Engineer: What surface does this antibody Fv cover on its target, the YcgL domain-containing protein I596_163 from Xanthomonadales?

The target sequence is MDCFVYKSVRKNDTYIFLRDEEGFDVLPAPLAEQLGELAFVIALQLSPERKLAREDVNVVMRNLHEQGFHLQLPLPDDSFMMGPS

The starting design is VH: EVQLVESGGGLIQPGGSLRLSCVVSGFTISRRSVSWIRQAPGKGLEWVSVIQARGNKNYADSVKGRFTISRDSSQNTLYLQMNSLRAEDTAVYYCARPGRKFDAWGQGTLVTVSS VL: DIQMTQSPSPLSASVGDRVTITCQASQDISKFLNWYQQKPGKAPKLLIHDAKTLQAGVPSRFSGSGSGTDFTFTISSLQPEDIATYYCQQRTTHPLTFGGGTKVEIK

Folding the sequences together gives this model.
């Protein structure tokens, strides 16, 4: 499954994963407004064997299949959140 | 039908400035990433700059601080402002939307930087 | 930036020969590699996207293979109209980078 990852310039440590490259029309309008400018990060192939830093790959793949996008928010932990890596 | 038409190329002295234009039809320029890609005479293809669908801009290191990409959504037009031109900037400049399925390139416009 | 190394360059072959061009990426780009054909005085034309998928209207003598870092472009039987320079291009991340090109000539 192909995946296209974008980072919000405005919202800290916030990523949107898309099924379709530049397919931003699938985003609910309120979400698209909150995300603002988006910078392309990377194109990936996802599989059940692929490990993602913060997300369960199967949850990401399900969201991409069902709605065309997956939103990755900053971790809710009270620990210091690290920048993208 | 998708069409990209570049203009604004010409002969300029080193240190001079030019503005390239690319008029787009067949898609909305603000909904797709559109790039400038150049090719020096007898050389390969070199990416120069991109403006992404959601507005983010990037530049090759060789042109940072000298070139500025922009667009005018009301005219469906992409621009490249080129300042402090050097001999090594001599190339055909393509306006392009390199894609998977829907790939599109203009015919190119020649920029020659020479005394 | 991801460097794309293309070989051979140049290449001379006879009509009917099998032509093979290789492209190596400096890091894993999965399948996200394009092959372009450029004839003199013309803009590049996309032949193959995602390493292996032919664009509509592209003759079946053209094919691509590979994933990760090593990719191959093949013309199964070279035709006179295939005289051109061929470029690989990665599209996994920005900047989109090209190989140095392979000029294919008929000998």
């Amino acid at each position: 499954m192909d995946c296209f990852v974008y980072k919000s310039v405005r919202k800290n440590d916030t990523y949107i994963f898309l099924r379709d490259e530049e397919g931003f029309d699938v985003l609910p309008a309120p979400l698209a407004e909150q995300l603002g400018e988006l910078a392309f990060v990377i194109a990936l192939q996802l599989s059940p064997e692929r490990k993602l830093a913060r997300e369960d790959v199967n949850v990401v793949m399900r969201n991409l299949h069902e709605q065309g996008f997956h939103l990755q928010l900053p971790l809710p932990d009270d620990s210091f959140m690290m920048g993208p890596s | 039908e998708v069409q990209l038409v570049e203009s604004g190329g010409g002969l300029i002295q080193p240190g001079g400035s030019l503005r390239l234009s690319c008029v787009v039809s067949g898609f909305t320029i603000s909904r797709r990433s559109v790039s400038w890609i150049r090719q020096a005479p007898g050389k390969g293809l070199e990416w120069v700059s991109v403006i992404q669908a959601r507005g983010n801009k990037n530049y090759a290191d060789s042109v940072k601080g000298r070139f500025t990409i922009s667009r005018d959504s009301s005219q469906n037009t992409l621009y490249l402002q080129m300042n402090s031109l050097r001999a090594e900037d001599t190339a055909v400049y393509y306006c392009a939307r390199p894609g998977r399925k829907f790939d599109a390139w203009g015919q190119g416009t020649l920029v020659t930087v020479s005394s | 930036d991801i460097q794309m190394t293309q070989s051979p360059s140049p290449l001379s072959a006879s009509v009917g020969d099998r032509v093979t061009i290789t492209c190596q990426a400096s890091q894993d780009i999965s399948k996200f590699l394009n092959w372009y054909q450029q004839k003199p005085g013309k803009a590049p034309k996309l032949l193959i996207h995602d390493a292996k998928t032919l664009q509509a209207g592209v003759p079946s003598r053209f094919s691509g293979s590979g994933s990760g870092t090593d990719f191959t472009f093949t013309i199964s039987s070279l035709q006179p109209e295939d005289i051109a320079t061929y470029y690989c291009q990665q599209r996994t991340t920005h900047p989109l980078t090209f190989g140095g090109g392979t000029k294919v000539e008929i000998k």

Analyst: It covers largely hydrophobic strands with accessible backbone, including target Phe4 and the stretch from Leu38 to Gln45. Target Phe24 and the acidic Asp2, Glu21, Glu22, Asp25 and Glu37 also lie in the site. Numbering is sequential along each chain, without an antibody scheme. All structures and outcomes here are computed predictions, not measurements.

Engineer: The first candidate combines heavy-chain Arg31Gly, Arg54Lys and Arg100Phe with light-chain Lys31Pro. What happens?

Analyst: Computed binding goes down. Three salt bridges disappear: heavy-chain Arg31 to target Asp25, and both heavy-chain Arg100 and light-chain Lys31 to target Asp2. Heavy-chain Lys54 still rests against target Phe24 and Leu38 but lacks arginine's hydrogen bonds to the backbone of Ala32 and Gly36. Removing positive charge opposite an acidic surface probably hurts, though no single substitution can be blamed.

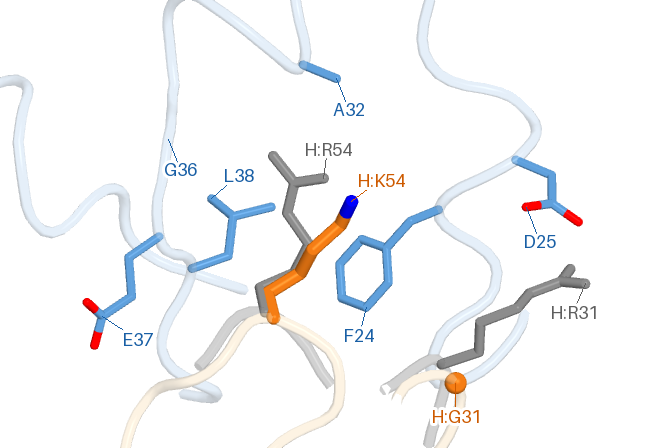
Heavy-chain Arg54Lys and Arg31Gly near target Phe24, Asp25 and Leu38, with old side chains gray, new ones orange and target residues blue. Throughout, dashed lines are the polar contacts of just the one model drawn; the description keeps to bonds found in a majority of the models.

Engineer: What about heavy-chain Arg54Tyr with light-chain Thr93Ile?

Analyst: Predicted affinity is lower. Tyrosine lies against target Phe24, Glu37 and Leu38 without arginine's two backbone hydrogen bonds. Isoleucine has no hydroxyl and loses threonine's bond to the backbone of target Val41.

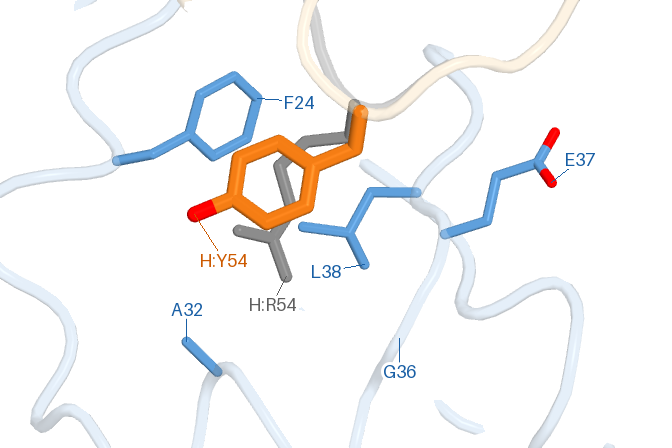
Heavy-chain Arg54Tyr beside target Phe24, Glu37 and Leu38.

Engineer: And heavy-chain Arg32Gly with light-chain Ser30Pro?

Analyst: Computed binding is about level, so the starting design remains the running best. Arginine and glycine both merely graze target Glu22, and proline meets target Gln45 as serine does. Despite some shifts in other contacts, neither original side chain appears essential.

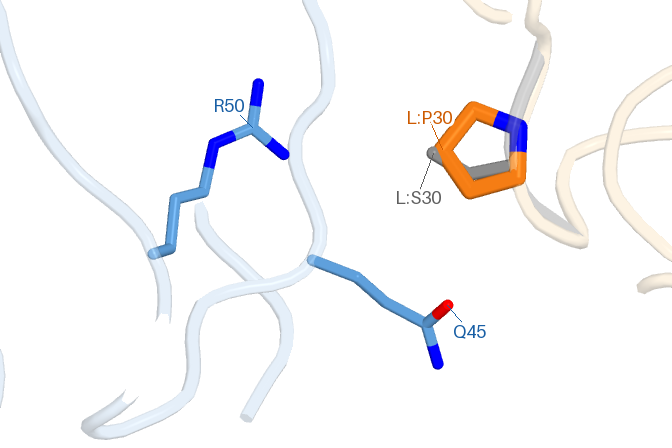
Light-chain Ser30Pro with target Gln45 and Arg50.

Engineer: How do heavy-chain Ser33Tyr and light-chain Lys31Arg fare?

Analyst: The predicted effect is roughly neutral, and neither is kept. Tyrosine retains the backbone hydrogen bond to target Glu22 and trades serine's side-chain bond for packing. Arginine preserves the salt bridge to target Asp2 and hydrogen-bonds to Gln45. Meanwhile, heavy-chain Gln52 loses its hold on target Phe40, perhaps cancelling any gain.

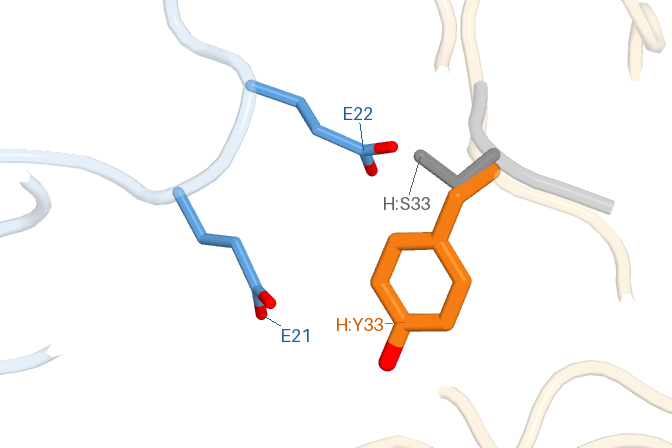
Heavy-chain Ser33Tyr next to target Glu21 and Glu22.

Engineer: Suppose the candidate carries light-chain Phe32Tyr and His94Trp.

Analyst: The modelled interface deteriorates sharply. Phenylalanine spans target Asp2, Phe4, Ala43, Leu44 and Gln45. Tyrosine adds hydrogen bonds to Asp2 and the backbone of Leu44 and Gln45, but stops packing against Phe4 and Gln45. Tryptophan meets target Phe40 as histidine does, and heavy-chain Asn56 loses its bond to target Glu37. The new polar contacts may not repay the lost aromatic packing, but the contacts don't fully explain so large a drop.

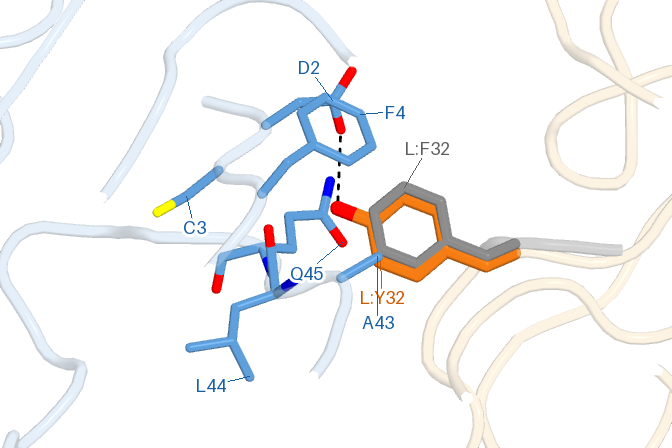
Light-chain Phe32Tyr among target Asp2, Phe4, Leu44 and Gln45.

Engineer: What follows from heavy-chain Arg54Leu and light-chain Ser30Gly?

Analyst: That candidate is less likely to bind, by the model. Leucine keeps contact with target Leu38 but gives up Phe24 and the bonds to Ala32 and Gly36. Glycine, lacking a side chain, scarcely reaches target Gln45, although light-chain Lys31 gains a backbone hydrogen bond there.

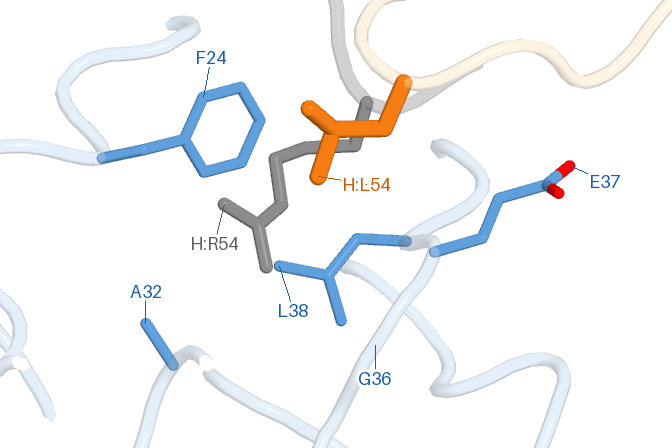
Heavy-chain Arg54Leu with target Phe24, Ala32, Gly36 and Leu38.

Engineer: And heavy-chain Arg100Tyr with light-chain Phe32Leu?

Analyst: Predicted affinity is far lower. No reliable bound arrangement emerges, so the new contacts are unknown. Both original residues touch target Asp2 and Phe4, which suggests this patch copes poorly with losing a salt bridge and the phenylalanine ring together.

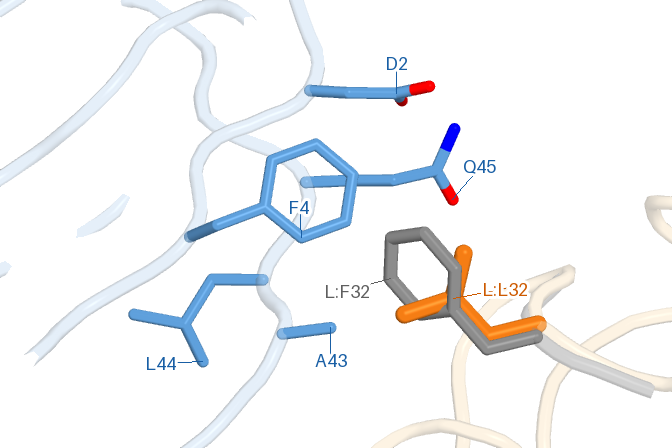
Light-chain Phe32Leu, laid onto the earlier design's pose, near target Asp2, Phe4 and Ala43.

Engineer: How about light-chain Lys31His and Phe32Val?

Analyst: Computed binding goes down steeply, and the model cannot place the antibody with confidence. Mostly uncharged histidine is probably a poor replacement for lysine opposite target Asp2, while valine seems too short to cover phenylalanine's patch.

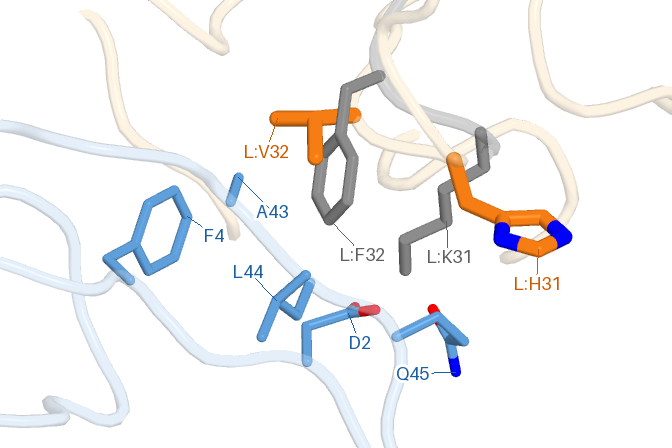
Light-chain Phe32Val and Lys31His beside target Asp2, Phe4 and Gln45.

Engineer: What do heavy-chain Gly55Lys and light-chain Phe32Asn do?

Analyst: The predicted effect is negative. Lysine, like glycine, only brushes target Glu37. Asparagine replaces the ring's broad packing with a hydrogen bond to the backbone of target Ala43. New contacts elsewhere, with target Leu38 and Ile42, apparently don't make up the difference.

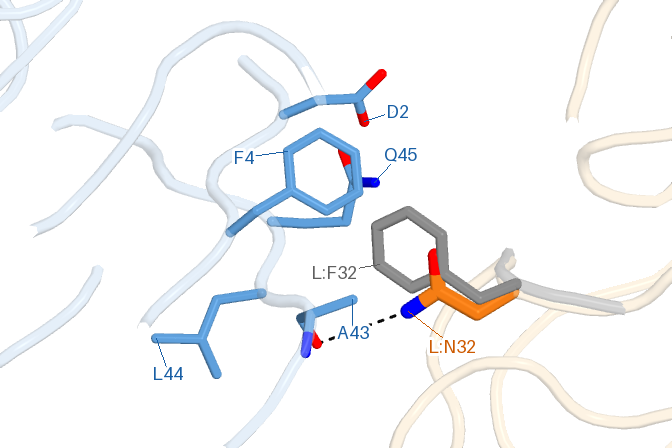
Light-chain Phe32Asn with target Phe4, Ala43 and Leu44.

Engineer: And heavy-chain Gln52Val plus light-chain Lys31Tyr?

Analyst: The modelled interface deteriorates. Glutamine lies against target Ala39 and Phe40 and bonds to the Phe40 backbone, whereas the shorter, nonpolar valine makes only glancing contact. Tyrosine touches target Asp2 and Gln45, but offers Asp2 a neutral hydrogen bond in place of a salt bridge. Either loss could matter.

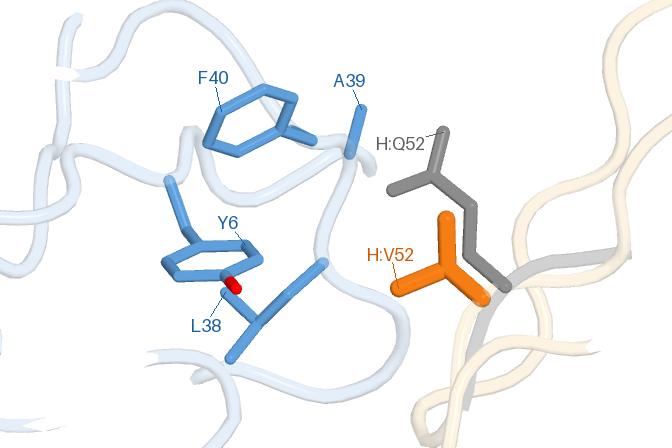
Heavy-chain Gln52Val near target Tyr6, Ala39 and Phe40.

Engineer: What if heavy-chain Arg54Lys accompanies light-chain Phe32Leu?

Analyst: By the model, this candidate is much less likely to bind. It yields no trustworthy complex from which to read contacts. Both candidates with light-chain Leu32 behave this way, pointing toward the lost ring against target Phe4, though leucine never appears alone.

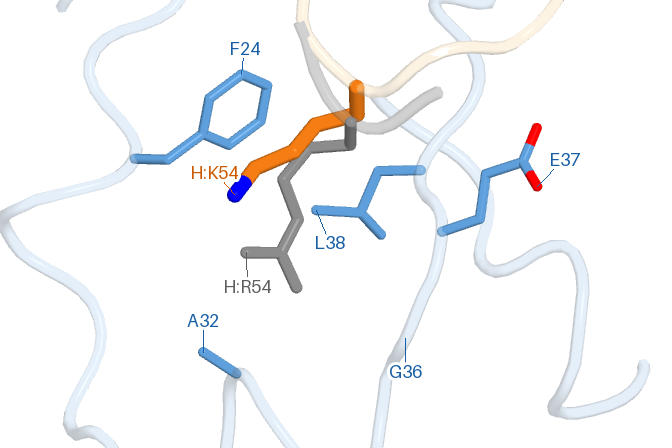
Heavy-chain Arg54Lys with target Phe24, Ala32 and Gly36.

Engineer: How do heavy-chain Ser33His and light-chain Phe32Trp compare?

Analyst: Computed binding goes up, making this the running best. Histidine keeps the backbone bond to target Glu22, replaces serine's side-chain bond with packing, and hydrogen-bonds to Glu21. Tryptophan covers target Asp2, Phe4, Ala43 and Leu44, and its ring NH can supply the new bond to the Ala43 backbone. Elsewhere, heavy-chain Arg32 meets target Glu22 and heavy-chain Arg97 pairs with Glu21, while heavy-chain Gln52 loosens from target Phe40. Adding polar contacts while preserving broad packing plausibly helps, but the credit belongs to the pair.

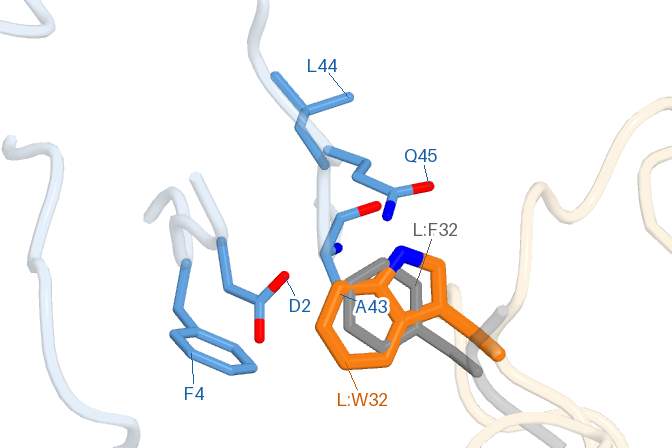
Light-chain Phe32Trp among target Asp2, Phe4, Ala43 and Leu44.

Engineer: On that design, what about heavy-chain Arg54Glu and light-chain Arg91Lys?

Analyst: The predicted effect is strongly negative, with no dependable pose. Glutamate puts negative charge where arginine lies against target Glu37, and it cannot donate arginine's hydrogen bonds, so repulsion is a reasonable guess. Whether lysine retains the light-chain salt bridge to target Glu21 is unknown.

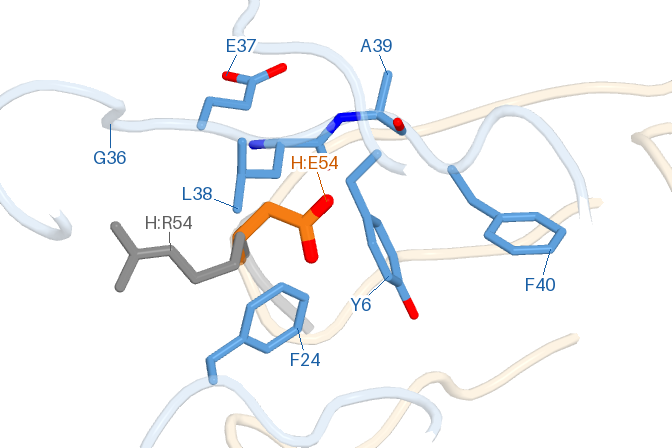
Heavy-chain Arg54Glu, laid onto the earlier design's pose, near target Phe24, Glu37 and Leu38.

Engineer: Consider heavy-chain Gln52Ile, Arg54Phe and Gly55Leu with light-chain Trp32Val.

Analyst: Predicted affinity is much lower, and the binding geometry is unresolved. The heavy-chain loop turns hydrophobic beside target Glu37, while valine removes the large ring covering target Phe4. Either could contribute.

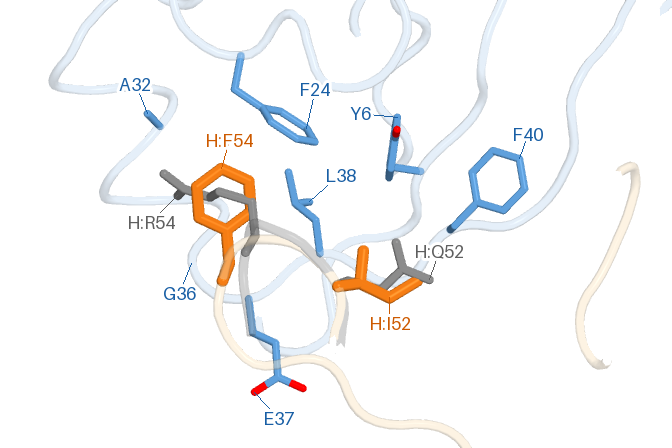
Heavy-chain Arg54Phe and Gln52Ile, laid onto the earlier design's pose, with target Phe24, Leu38 and Phe40.

Engineer: And heavy-chain Gly55Pro with Asn56Tyr?

Analyst: The modelled interface improves, and both join the running best. Proline settles against target Glu37, which glycine hardly reaches. Tyrosine gives up asparagine's contacts with Glu37, keeps target Ala39 and extends to Val9, both nonpolar partners suited to a ring. Heavy-chain Arg54 gains a backbone-to-backbone bond with target Leu38, though heavy-chain Arg97 loses its salt bridge. Proline may also steady the loop, but the two contributions can't be separated.

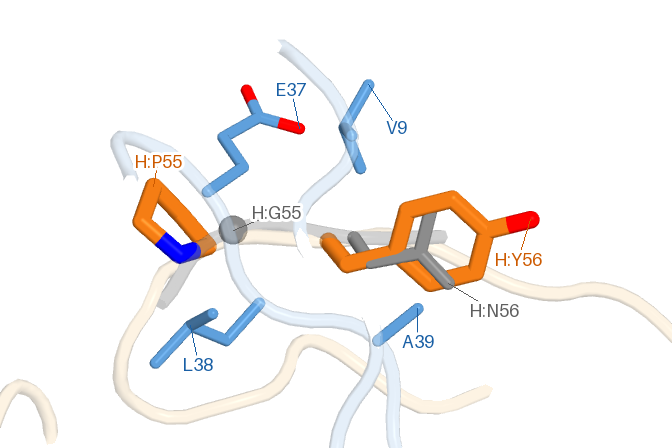
Heavy-chain Asn56Tyr and Gly55Pro beside target Val9, Glu37 and Ala39.

Engineer: What comes of heavy-chain Arg31Lys with light-chain Lys31Arg, Thr92Tyr and Thr93Tyr?

Analyst: Computed binding goes down a long way. The swapped basic residues keep their salt bridges to target Asp25 and Asp2. The tyrosines lean on target Ile42 and Val41 but lose the threonines' side-chain bonds to the Ala43 and Val41 backbone, and light-chain Trp32 loses contact with target Gln45. Two bulky rings may fit this strand poorly.

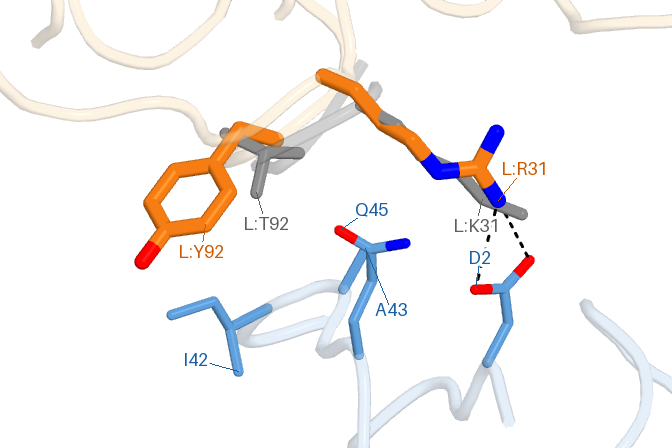
Light-chain Thr92Tyr and Lys31Arg with target Asp2, Ile42, Ala43 and Gln45.

Engineer: And heavy-chain Ala53Val, Arg54Lys and Asn58Glu with light-chain Thr92Ile?

Analyst: Predicted affinity is higher, so this becomes the running best. Valine adds target Glu22 to alanine's contact with Phe24. Lysine loses the bonds to target Ala32 and Gly36 but keeps Phe24, Glu37 and the backbone pairing with Leu38. Heavy-chain position 58 has no lasting target contact before or after. Isoleucine exchanges threonine's side-chain bond for packing against target Ile42, retaining the backbone pairing with Ala43. Heavy-chain Pro55 slips off target Glu37, and light-chain Trp32 loses its hydrogen bond. The added packing may outweigh these losses, and lysine itself may simply be tolerated.

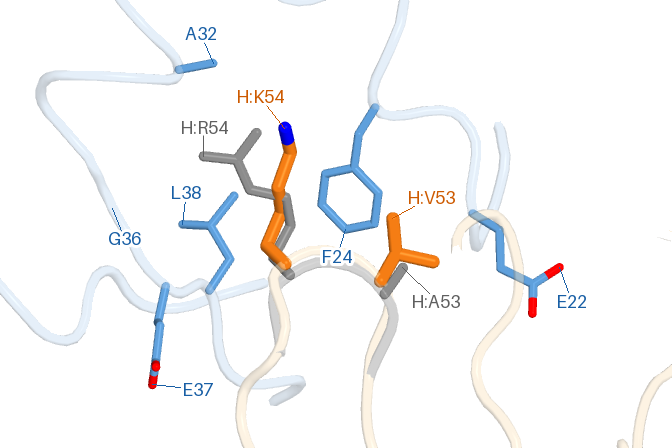
Heavy-chain Arg54Lys and Ala53Val near target Glu22, Phe24, Glu37 and Leu38.

Engineer: Which design is best overall?

Analyst: That one, with a confidently modelled interface and far higher predicted affinity than the start. It carries heavy-chain Ser33His, Ala53Val, Arg54Lys, Gly55Pro, Asn56Tyr and Asn58Glu, plus light-chain Phe32Trp and Thr92Ile.

Its sequence is VH: EVQLVESGGGLIQPGGSLRLSCVVSGFTISRRHVSWIRQAPGKGLEWVSVIQVKPYKEYADSVKGRFTISRDSSQNTLYLQMNSLRAEDTAVYYCARPGRKFDAWGQGTLVTVSS VL: DIQMTQSPSPLSASVGDRVTITCQASQDISKWLNWYQQKPGKAPKLLIHDAKTLQAGVPSRFSGSGSGTDFTFTISSLQPEDIATYYCQQRITHPLTFGGGTKVEIK

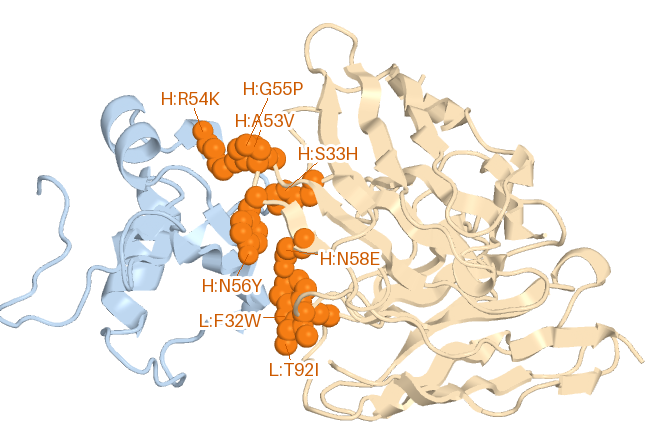
The whole final complex, with the target pale blue, the binder pale orange and side chains that differ from the start as orange spheres.

Engineer: So what does this target want from a binder?

Analyst: The predictions favor broad packing on the strands, with positive charges facing the acids. Light-chain position 32 suits a large, mostly nonpolar ring against target Phe4, tryptophan in the best design. Heavy-chain Arg100 and light-chain Lys31 pair with target Asp2, light-chain Arg91 with Glu21, heavy-chain Arg32 and Arg97 with Glu22, and heavy-chain Arg31 with Asp25.

They also favor a long, basic side chain at heavy-chain 54, across target Phe24 and Leu38. Heavy-chain His33, Val53, Pro55 and Tyr56 and light-chain Ile92 are supported only in combination. Heavy-chain Gln52 and light-chain Thr93 supply hydrogen bonds to the target's backbone that seem worth keeping.

The predictions argue against stripping the salt bridges, putting acidic or uncharged residues at heavy-chain 54, shrinking light-chain 32, pairing tyrosine there with light-chain Trp94, or placing tyrosines at both light-chain 92 and 93. Each of these warnings is inferred from combined substitutions.